Target, urease accessory protein UreF (possibly a single domain of it): MQTGFNQSVAPYRLFQLISPSLPIGGFTYSQGVEWAVEVGWISDKTTFINWLATVLNHSMTTLELPIMRRLYSAIGNGQTEQVEYWNAYLYACRETSELRAEEKQRGHALFTLLTKLSVVQSMPETHPNQLHGFCLAAHHWGINEEALLQGYLWSWAENIVMAGVKLIPLGQTDGQETLLEISSLFPDAIKRSEVIADDEVCAFTPSLAIASAKHETQYTRLFRS

Starting design, a 63-residue minibinder: MSEALFRRQLKFLKRIVRFFKERGNPKKGKKFVLRFVDHYAKYFGFSEKEIEEIMKEVDKILA

Co-folded model of the target and the binder:
Amino acid sequence: MQTGFNQSVAPYRLFQLISPSLPIGGFTYSQGVEWAVEVGWISDKTTFINWLATVLNHSMTTLELPIMRRLYSAIGNGQTEQVEYWNAYLYACRETSELRAEEKQRGHALFTLLTKLSVVQSMPETHPNQLHGFCLAAHHWGINEEALLQGYLWSWAENIVMAGVKLIPLGQTDGQETLLEISSLFPDAIKRSEVIADDEVCAFTPSLAIASAKHETQYTRLFRS
Amino acid sequence: MSEALFRRQLKFLKRIVRFFKERGNPKKGKKFVLRFVDHYAKYFGFSEKEIEEIMKEVDKILA
């Protein structure tokens, strides 16, 4: 009998899952930010918030969140073919080899941890995506879908702001203000993600795609080698 | 756009088209590419020659 999210241990499992201390890889999302700062697209808190909102509205809302909803539902309903489909689609949608490597690296680390914690039995044979691991952990620990999406967005924002504090740079207070601003947009993004049709699940963030592609050709990288 | 960037975008589009073809849905693959080219043309600066090459390569995969 479920006692409700707020009256069980599930919130604390979510807090663990989204913690920066989770050993699944640190600041890998900084790839696009590093290039954007280098070319002057991001130069201060205001331009950083605008860039984050673009990623939120045109990638998170239209790609990652809709896929997480589908994965969460398919896992809960035992729909193995749908789980494989959406994982493979997510991987295919990672536009550059660096983005695909990030997905694979964070996914492998997460599944390794979840196996050690006895949350999953084994690593998937193909596409050990981070989003898949999050959905499996949420299902195992009784974290409801909405809480999982909220936690994922927070984890994303926190990681990118931590990178921005170092790269732009920003003061610590500016970083906290950035988190307040971007997280105020989360309820609407989550709501909009619900109505994305299967054939409209896609990312439309050309600045991120260009930035990631240019980062792959650089000899010197601050956050990944 | 630069040749390197064009080749990377073409590789991506071919991967998406193969994803849909392998799952029996080539129409969705072609639709994705048309939306991508239409949406990103002004950001990537695809030339007419580049668009023609994209569609030619996509049609080869879907043949």

The site on UreF combined a helical surface (Tyr85, Ala88, Tyr89, Ala92, Cys93), the adjoining loop at Arg94 and Glu95, and a stretch running from acidic Asp199 through Cys202 and Phe204 to Ile210. The binder faced it with helices 1 and 2. All structures and effects on binding described here were computed, not measured in a laboratory.

## Candidate 1

R8I replaced a helix 1 arginine that lay against target Ala213 and formed a salt bridge with Glu216. R35H replaced a helix 2 arginine hydrogen-bonded to the backbone of target Asp199. The modelled interface improved, and this candidate became the baseline. Ile8 stayed on Ala213, His35 met target Glu200, and binder Phe20 and Lys31 gained packing on Asp199. Closer packing may have outweighed the lost polar bonds.

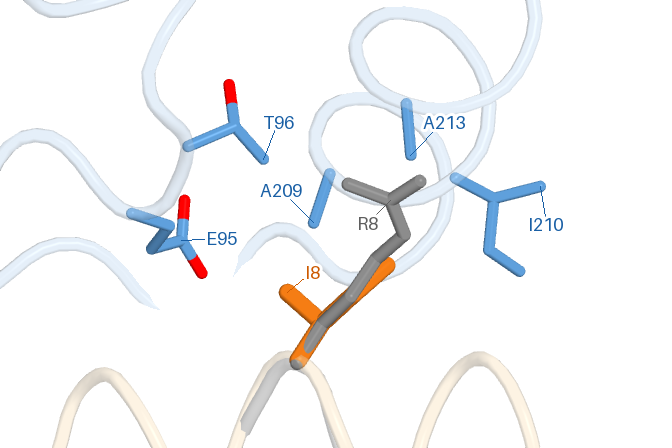
R8I near target Glu95, Ile210 and Ala213, with the old binder laid onto the new pose (old side chain gray, new orange, target blue). Here and below, any dashes link polar atoms that lie close in one sampled model; a bond that most other predictions lack is treated as absent in the text.

## Candidate 2

L5D and Q9I altered helix 1, where Leu5 rested on target Pro206 and Ile210 and Gln9 hydrogen-bonded to target Glu95. Predicted binding was reduced. Asp5 kept Ile210 and paired with target Lys214, while Ile9 moved onto Pro206. The new salt bridge perhaps failed to repay placing a charge on a nonpolar patch and losing a hydrogen bond.

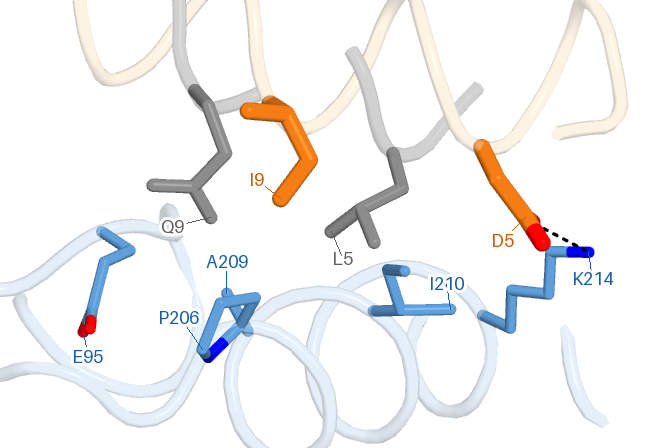
L5D and Q9I with target Glu95, Pro206, Ile210 and Lys214.

## Candidate 3

H39Q and F44L removed helix 2 rings that touched target Phe204 and Pro206, respectively. The predicted effect was negative. Leu44 still reached Pro206, but Gln39 found no stable partner, suggesting that a flexible amide covered Phe204 less well than a ring.

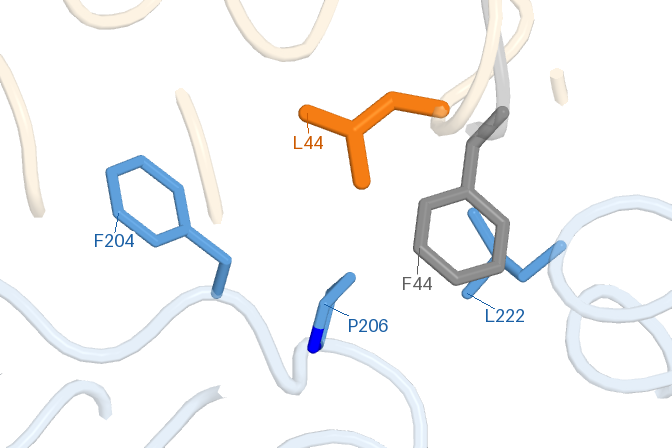
F44L beside target Phe204, Pro206 and Leu222.

## Candidate 4

F12Y and F19M changed two helix 1 phenylalanines. Phe12 contacted target Cys93, Glu95 and Cys202, and Phe19 spanned target Tyr85, Ala88 and Tyr89. Predicted affinity decreased sharply. Tyr12 retained its neighbours, whereas Met19 held only Tyr89. Lost coverage of the target helix was a plausible cause, although the added hydroxyl may also have fitted poorly.

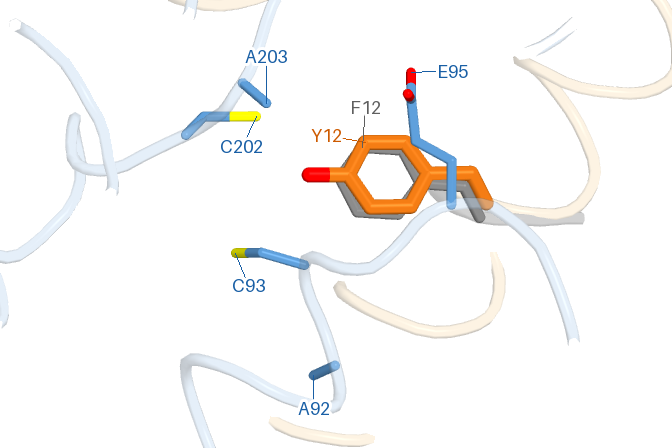
F12Y among target Cys93, Glu95 and Cys202.

## Candidate 5

R15K replaced an arginine lying on target Ala92, close to the like charge of target Arg100. F36H replaced a ring seated on target Cys202 and Phe204. The modelled interface deteriorated. Lys15 left Ala92 yet remained near Arg100, and His36 kept only Phe204. Both replacements thus gave up packing, probably without relieving any repulsion.

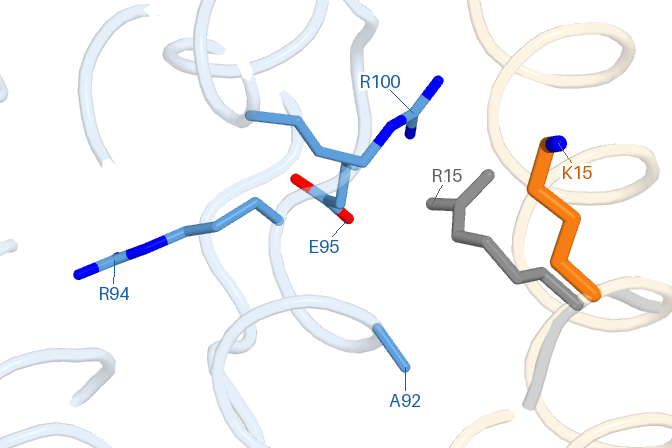
R15K with target Ala92, Arg94, Glu95 and Arg100.

## Candidate 6

Q9I was paired with F32Y, altering the hydrogen-bond partner of target Glu95 and a helix 2 ring on target Cys202. The predicted effect was strongly negative. Ile9 made no lasting contact. Tyr32 stayed on Cys202, but binder Phe12 lost that residue and Phe20 lost target Asp199. The hydroxyl may have disturbed neighbouring packing, compounding the loss at Glu95.

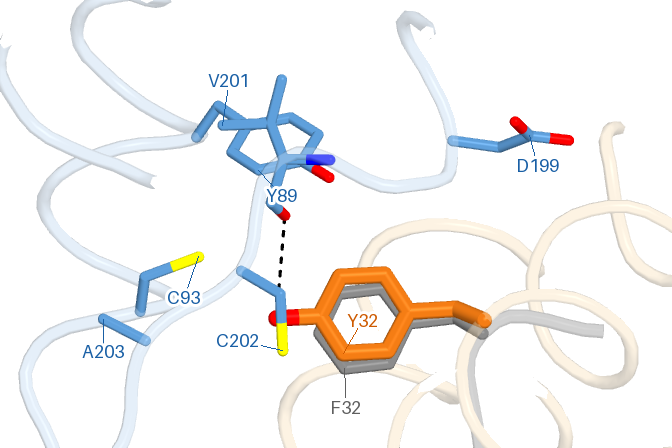
F32Y near target Tyr89, Asp199 and Cys202.

## Candidate 7

I8L and H35N revisited the binder residues touching target Ala213 and Glu200, respectively. Predicted affinity decreased. Leu8 shifted to target Thr96 and Ala209, and Asn35 only grazed Asp199. The small amide probably offered the acidic loop less surface than histidine had.

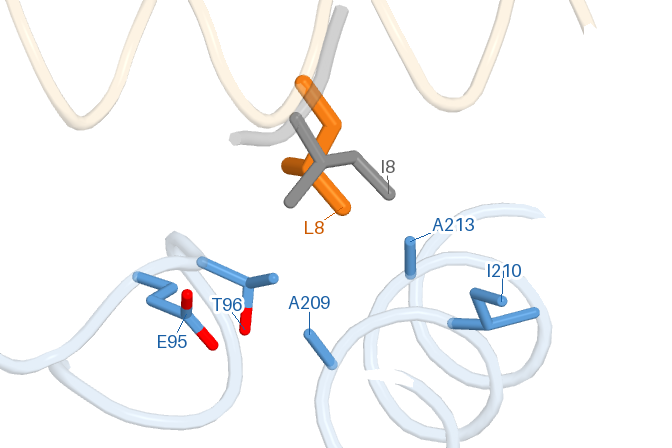
I8L with target Thr96, Ala209 and Ala213.

## Candidate 8

F12L shrank the side chain lying on target Cys93, Glu95 and Cys202, while F36Y added a hydroxyl to the ring on target Cys202 and Phe204. Predicted binding was greatly improved, and both replacements entered the baseline. Leu12 touched only Cys93, and Tyr36 kept the same partners. Elsewhere, binder His39 gained a hydrogen bond to target His58, against which Phe44 now also lay. Less bulk at position 12 may have let helix 2 settle differently, but neither replacement was tested alone.

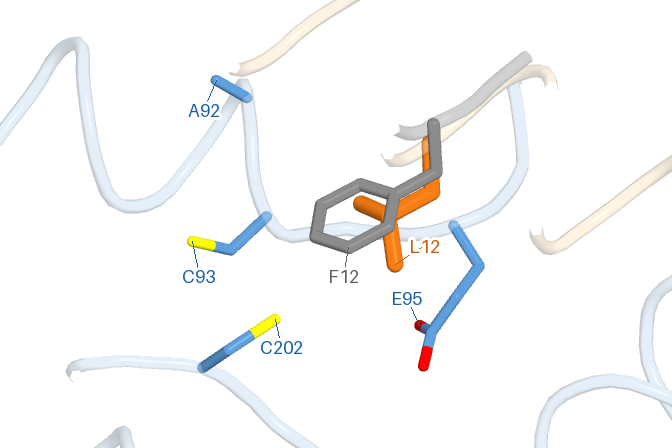
F12L beside target Cys93, Glu95 and Cys202.

## Candidate 9

K28P replaced a helix 2 lysine that brushed target Asp199. It was combined with F44L, at a ring now contacting target His58, Phe204 and Pro206. The modelled interface deteriorated severely, and no reliable pose emerged from which to read contacts. Proline lacks a backbone amide hydrogen and could have distorted the helix, while leucine offered less surface than phenylalanine.

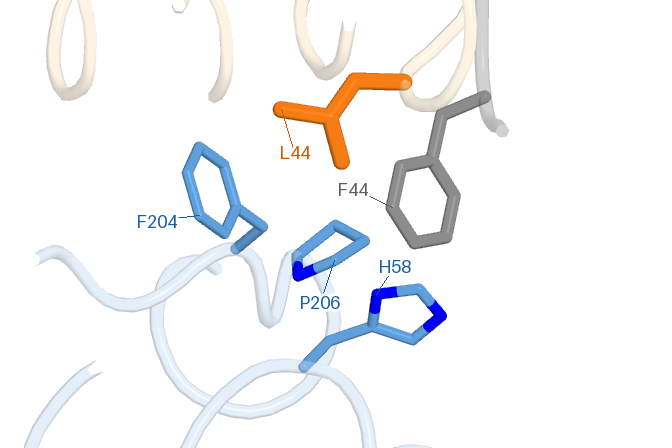
F44L near target His58, Phe204 and Pro206, with the variant laid onto the earlier design's pose.

## Candidate 10

In the baseline, binder Arg15 hydrogen-bonded to the backbone of target Ala92, Arg94 and Glu95, and binder Lys31 packed and formed a salt bridge with target Asp199. With R15L and K31R, predicted binding was greatly reduced. Arg31 preserved the salt bridge without the packing, and Leu15 merely rested on Glu95. The backbone bonds, which a leucine side chain cannot make, probably mattered more than escaping the charge of target Arg100.

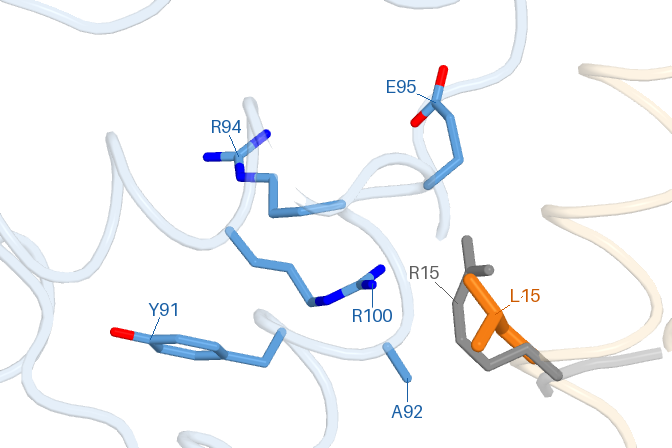
R15L with target Ala92, Arg94, Glu95 and Arg100.

## Candidate 11

R15K changed the same backbone-binding arginine, and H35Y enlarged the ring on target Glu200. Predicted affinity decreased markedly. Lys15 touched target Ala92 but made none of the backbone bonds. Tyr35 added target Phe204, yet binder His39 and Phe44 lost target His58. Positive charge alone appeared insufficient at position 15, where arginine's broad guanidinium group could reach several carbonyls.

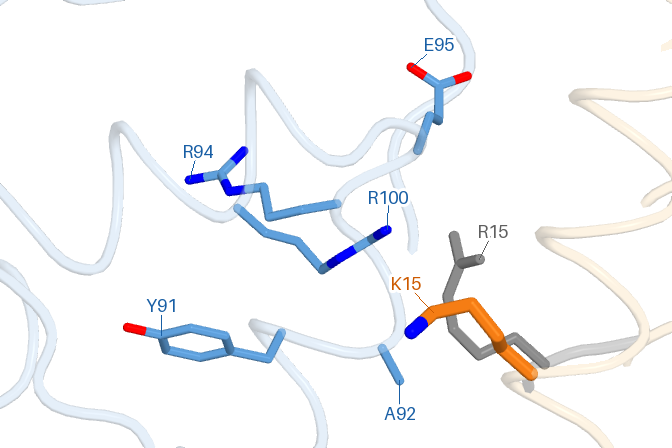
R15K facing target Ala92, Arg94, Glu95 and Arg100.

## Candidate 12

F20L and F44L exchanged rings for leucines. Phe20 bridged target Tyr89 and Asp199, and Phe44 covered target His58, Phe204 and Pro206. The predicted effect was strongly negative. Leu20 scarcely reached target Tyr85, Leu44 scarcely reached Pro206, and binder Arg15 lost its backbone bonds. The shorter side chains may have left the whole binder less firmly seated.

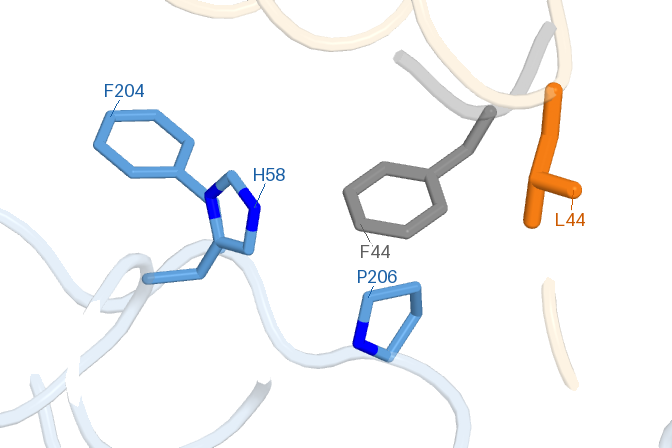
F44L with target His58, Phe204 and Pro206.

## Candidate 13

R23W replaced a helix 1 arginine on target Tyr85. H39D replaced the histidine that bonded to target His58 and lay on Phe204. The modelled interface deteriorated substantially. Trp23 spread across target Glu84, Tyr85 and Ala88, but Asp39 held no partner, and binder Tyr36 lost target Cys202. Broader packing at one end seemingly could not offset a short, charged residue beside Phe204.

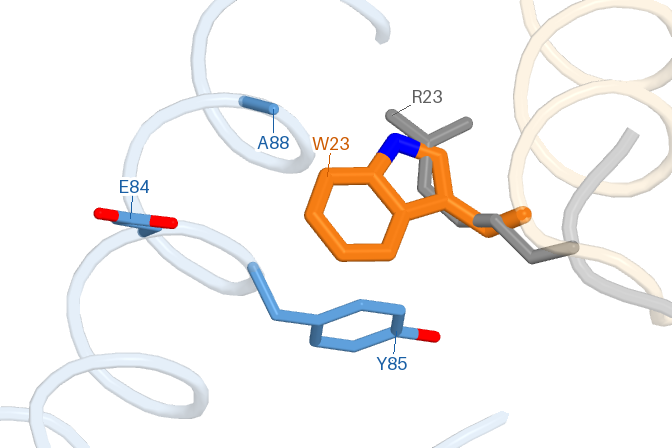
R23W against target Glu84, Tyr85 and Ala88.

## Candidate 14

A4V and R23H altered opposite ends of helix 1, where Ala4 touched target Leu222 and Arg23 touched target Tyr85. Predicted affinity increased, making this the new baseline. Val4 lay on target Ile210, and His23 stayed on Tyr85. Binder Gln9, Ile16 and Phe32 gained contact with target Pro206, Tyr89 and Asp199, respectively. Compact side chains at both ends may have allowed a snugger fit, though their separate contributions were unresolved.

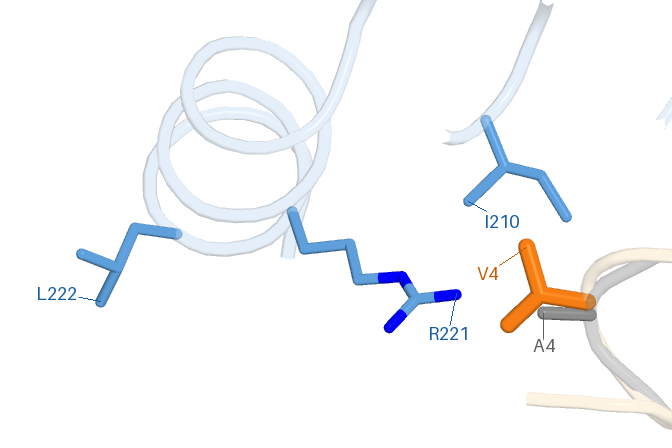
A4V near target Ile210, Arg221 and Leu222.

## Candidate 15

F32W enlarged the ring on target Asp199 and Cys202, and Y43L removed the ring on target His58. Predicted binding was much reduced. Trp32 kept its partners and added hydrogen bonds to target Tyr89 and the Val201 backbone, while Leu43 lost steady contact. Uncovering His58 or crowding position 32 could have outweighed the new bonds.

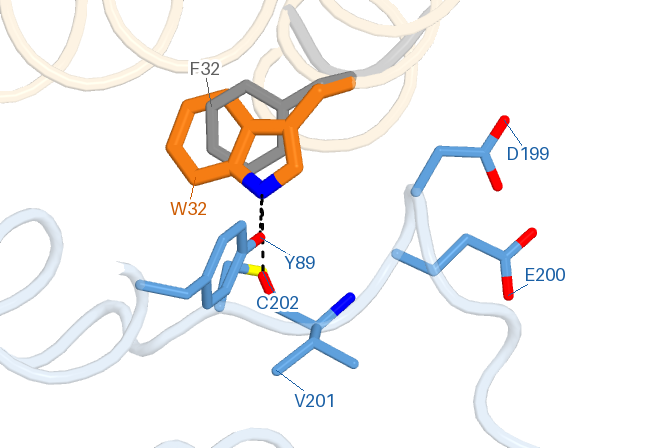
F32W among target Tyr89, Asp199, Val201 and Cys202.

## Candidate 16

Y36S and Y43K replaced helix 2 tyrosines, the first on target Cys202 and Phe204 and the second on target His58. The modelled interface deteriorated sharply. Ser36 and Lys43 made only marginal contact with Phe204 and His58, respectively. Serine was probably too small, and lysine too flexible, to supply the flat surfaces these target rings had met.

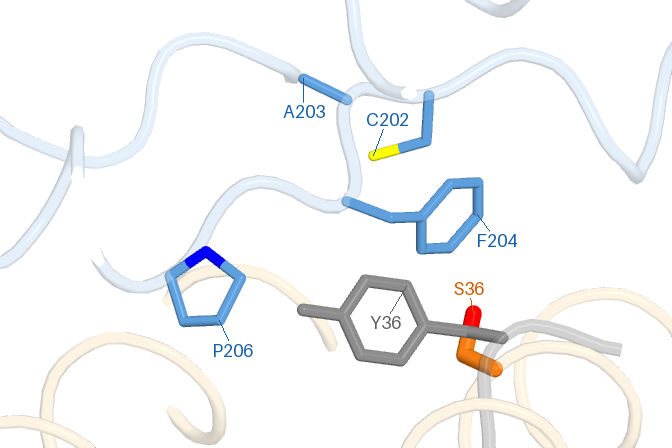
Y36S beside target Cys202, Ala203 and Phe204.

## Candidate 17

F19Y added a hydroxyl to the ring on target Tyr85, Ala88 and Tyr89. H35D put an acid in place of the histidine on target Glu200 and Phe204. The predicted effect was strongly negative, and the binder could not be placed with confidence. Repulsion between Asp35 and the acidic loop was one possible cause, and a poorly accommodated hydroxyl another.

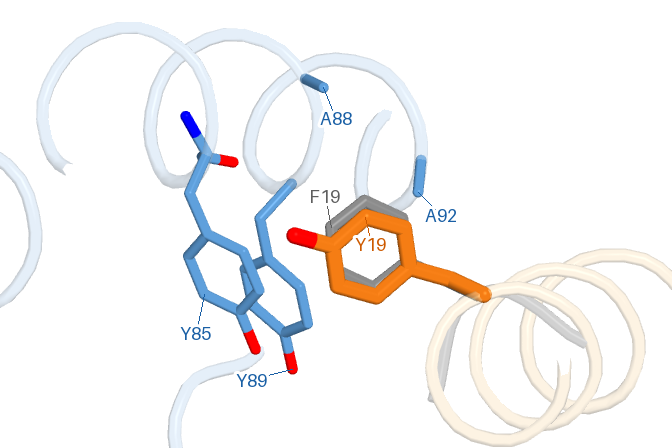
F19Y near target Tyr85, Ala88 and Tyr89, with the variant laid onto the earlier design's pose.

## Candidate 18

F20I replaced the ring between target Tyr89 and Asp199, and Y43F removed the hydroxyl from the tyrosine on target His58. Predicted affinity decreased steeply. Ile20 had no persistent partner, Phe43 only skimmed His58, and binder Ile16 lost Tyr89. Like leucine, isoleucine seemed too short at position 20, while a ring alone did not preserve the contact at position 43.

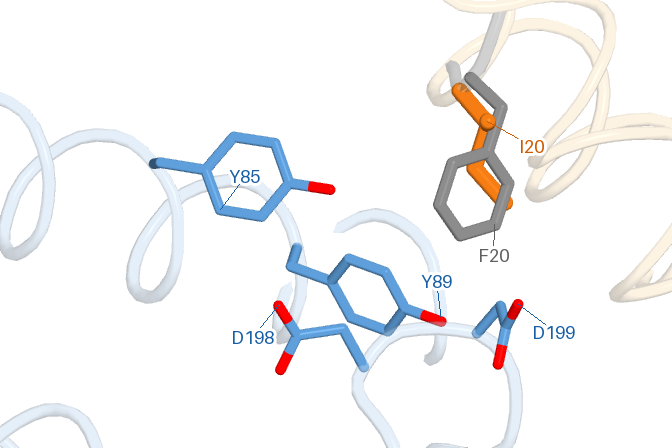
F20I with target Tyr85, Tyr89 and Asp199.

## Final design and preferences of the site

Candidate 14 was the best overall, carrying A4V, R8I, F12L, R23H, R35H and F36Y. Its interface was modelled with confidence, and predicted binding was greatly improved over the start.

Final sequence: MSEVLFRIQLKLLKRIVRFFKEHGNPKKGKKFVLHYVDHYAKYFGFSEKEIEEIMKEVDKILA

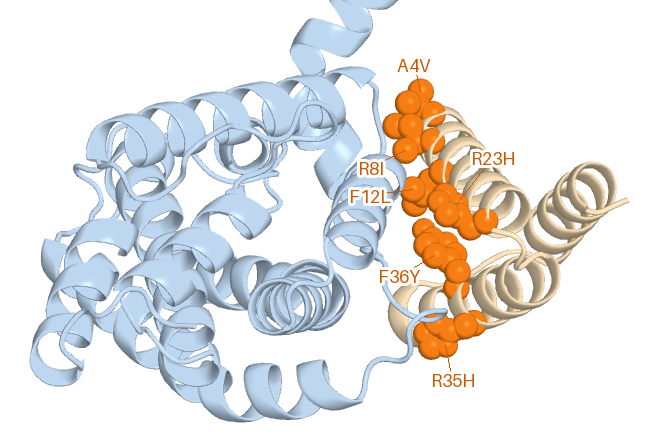
The final complex, with the target pale blue, the binder pale orange and side chains differing from the start as orange spheres.

Because replacements came in pairs, preferences at single positions remained inferences. On helix 1, the predictions favored nonpolar Val4, Leu5 and Ile8 around target Ile210, a modest leucine at position 12 against target Cys93, and arginine at 15 to bond with the backbone of target Ala92, Arg94 and Glu95. They also favored phenylalanines at 19 and 20 around target Tyr89, with a compact histidine at 23 on target Tyr85.

On helix 2, they favored Lys31 opposite target Asp199, followed by a series of rings: Phe32 and Tyr36 on target Cys202, His35 and His39 beside target Phe204, and Tyr43 and Phe44 on target His58. They disfavored designs that traded these rings for small or aliphatic side chains, placed acids at 5, 35 or 39, introduced proline at 28, or added hydroxyls at 12, 19 or 32. New salt bridges and hydrogen bonds did not rescue predicted binding when established contacts were lost alongside them.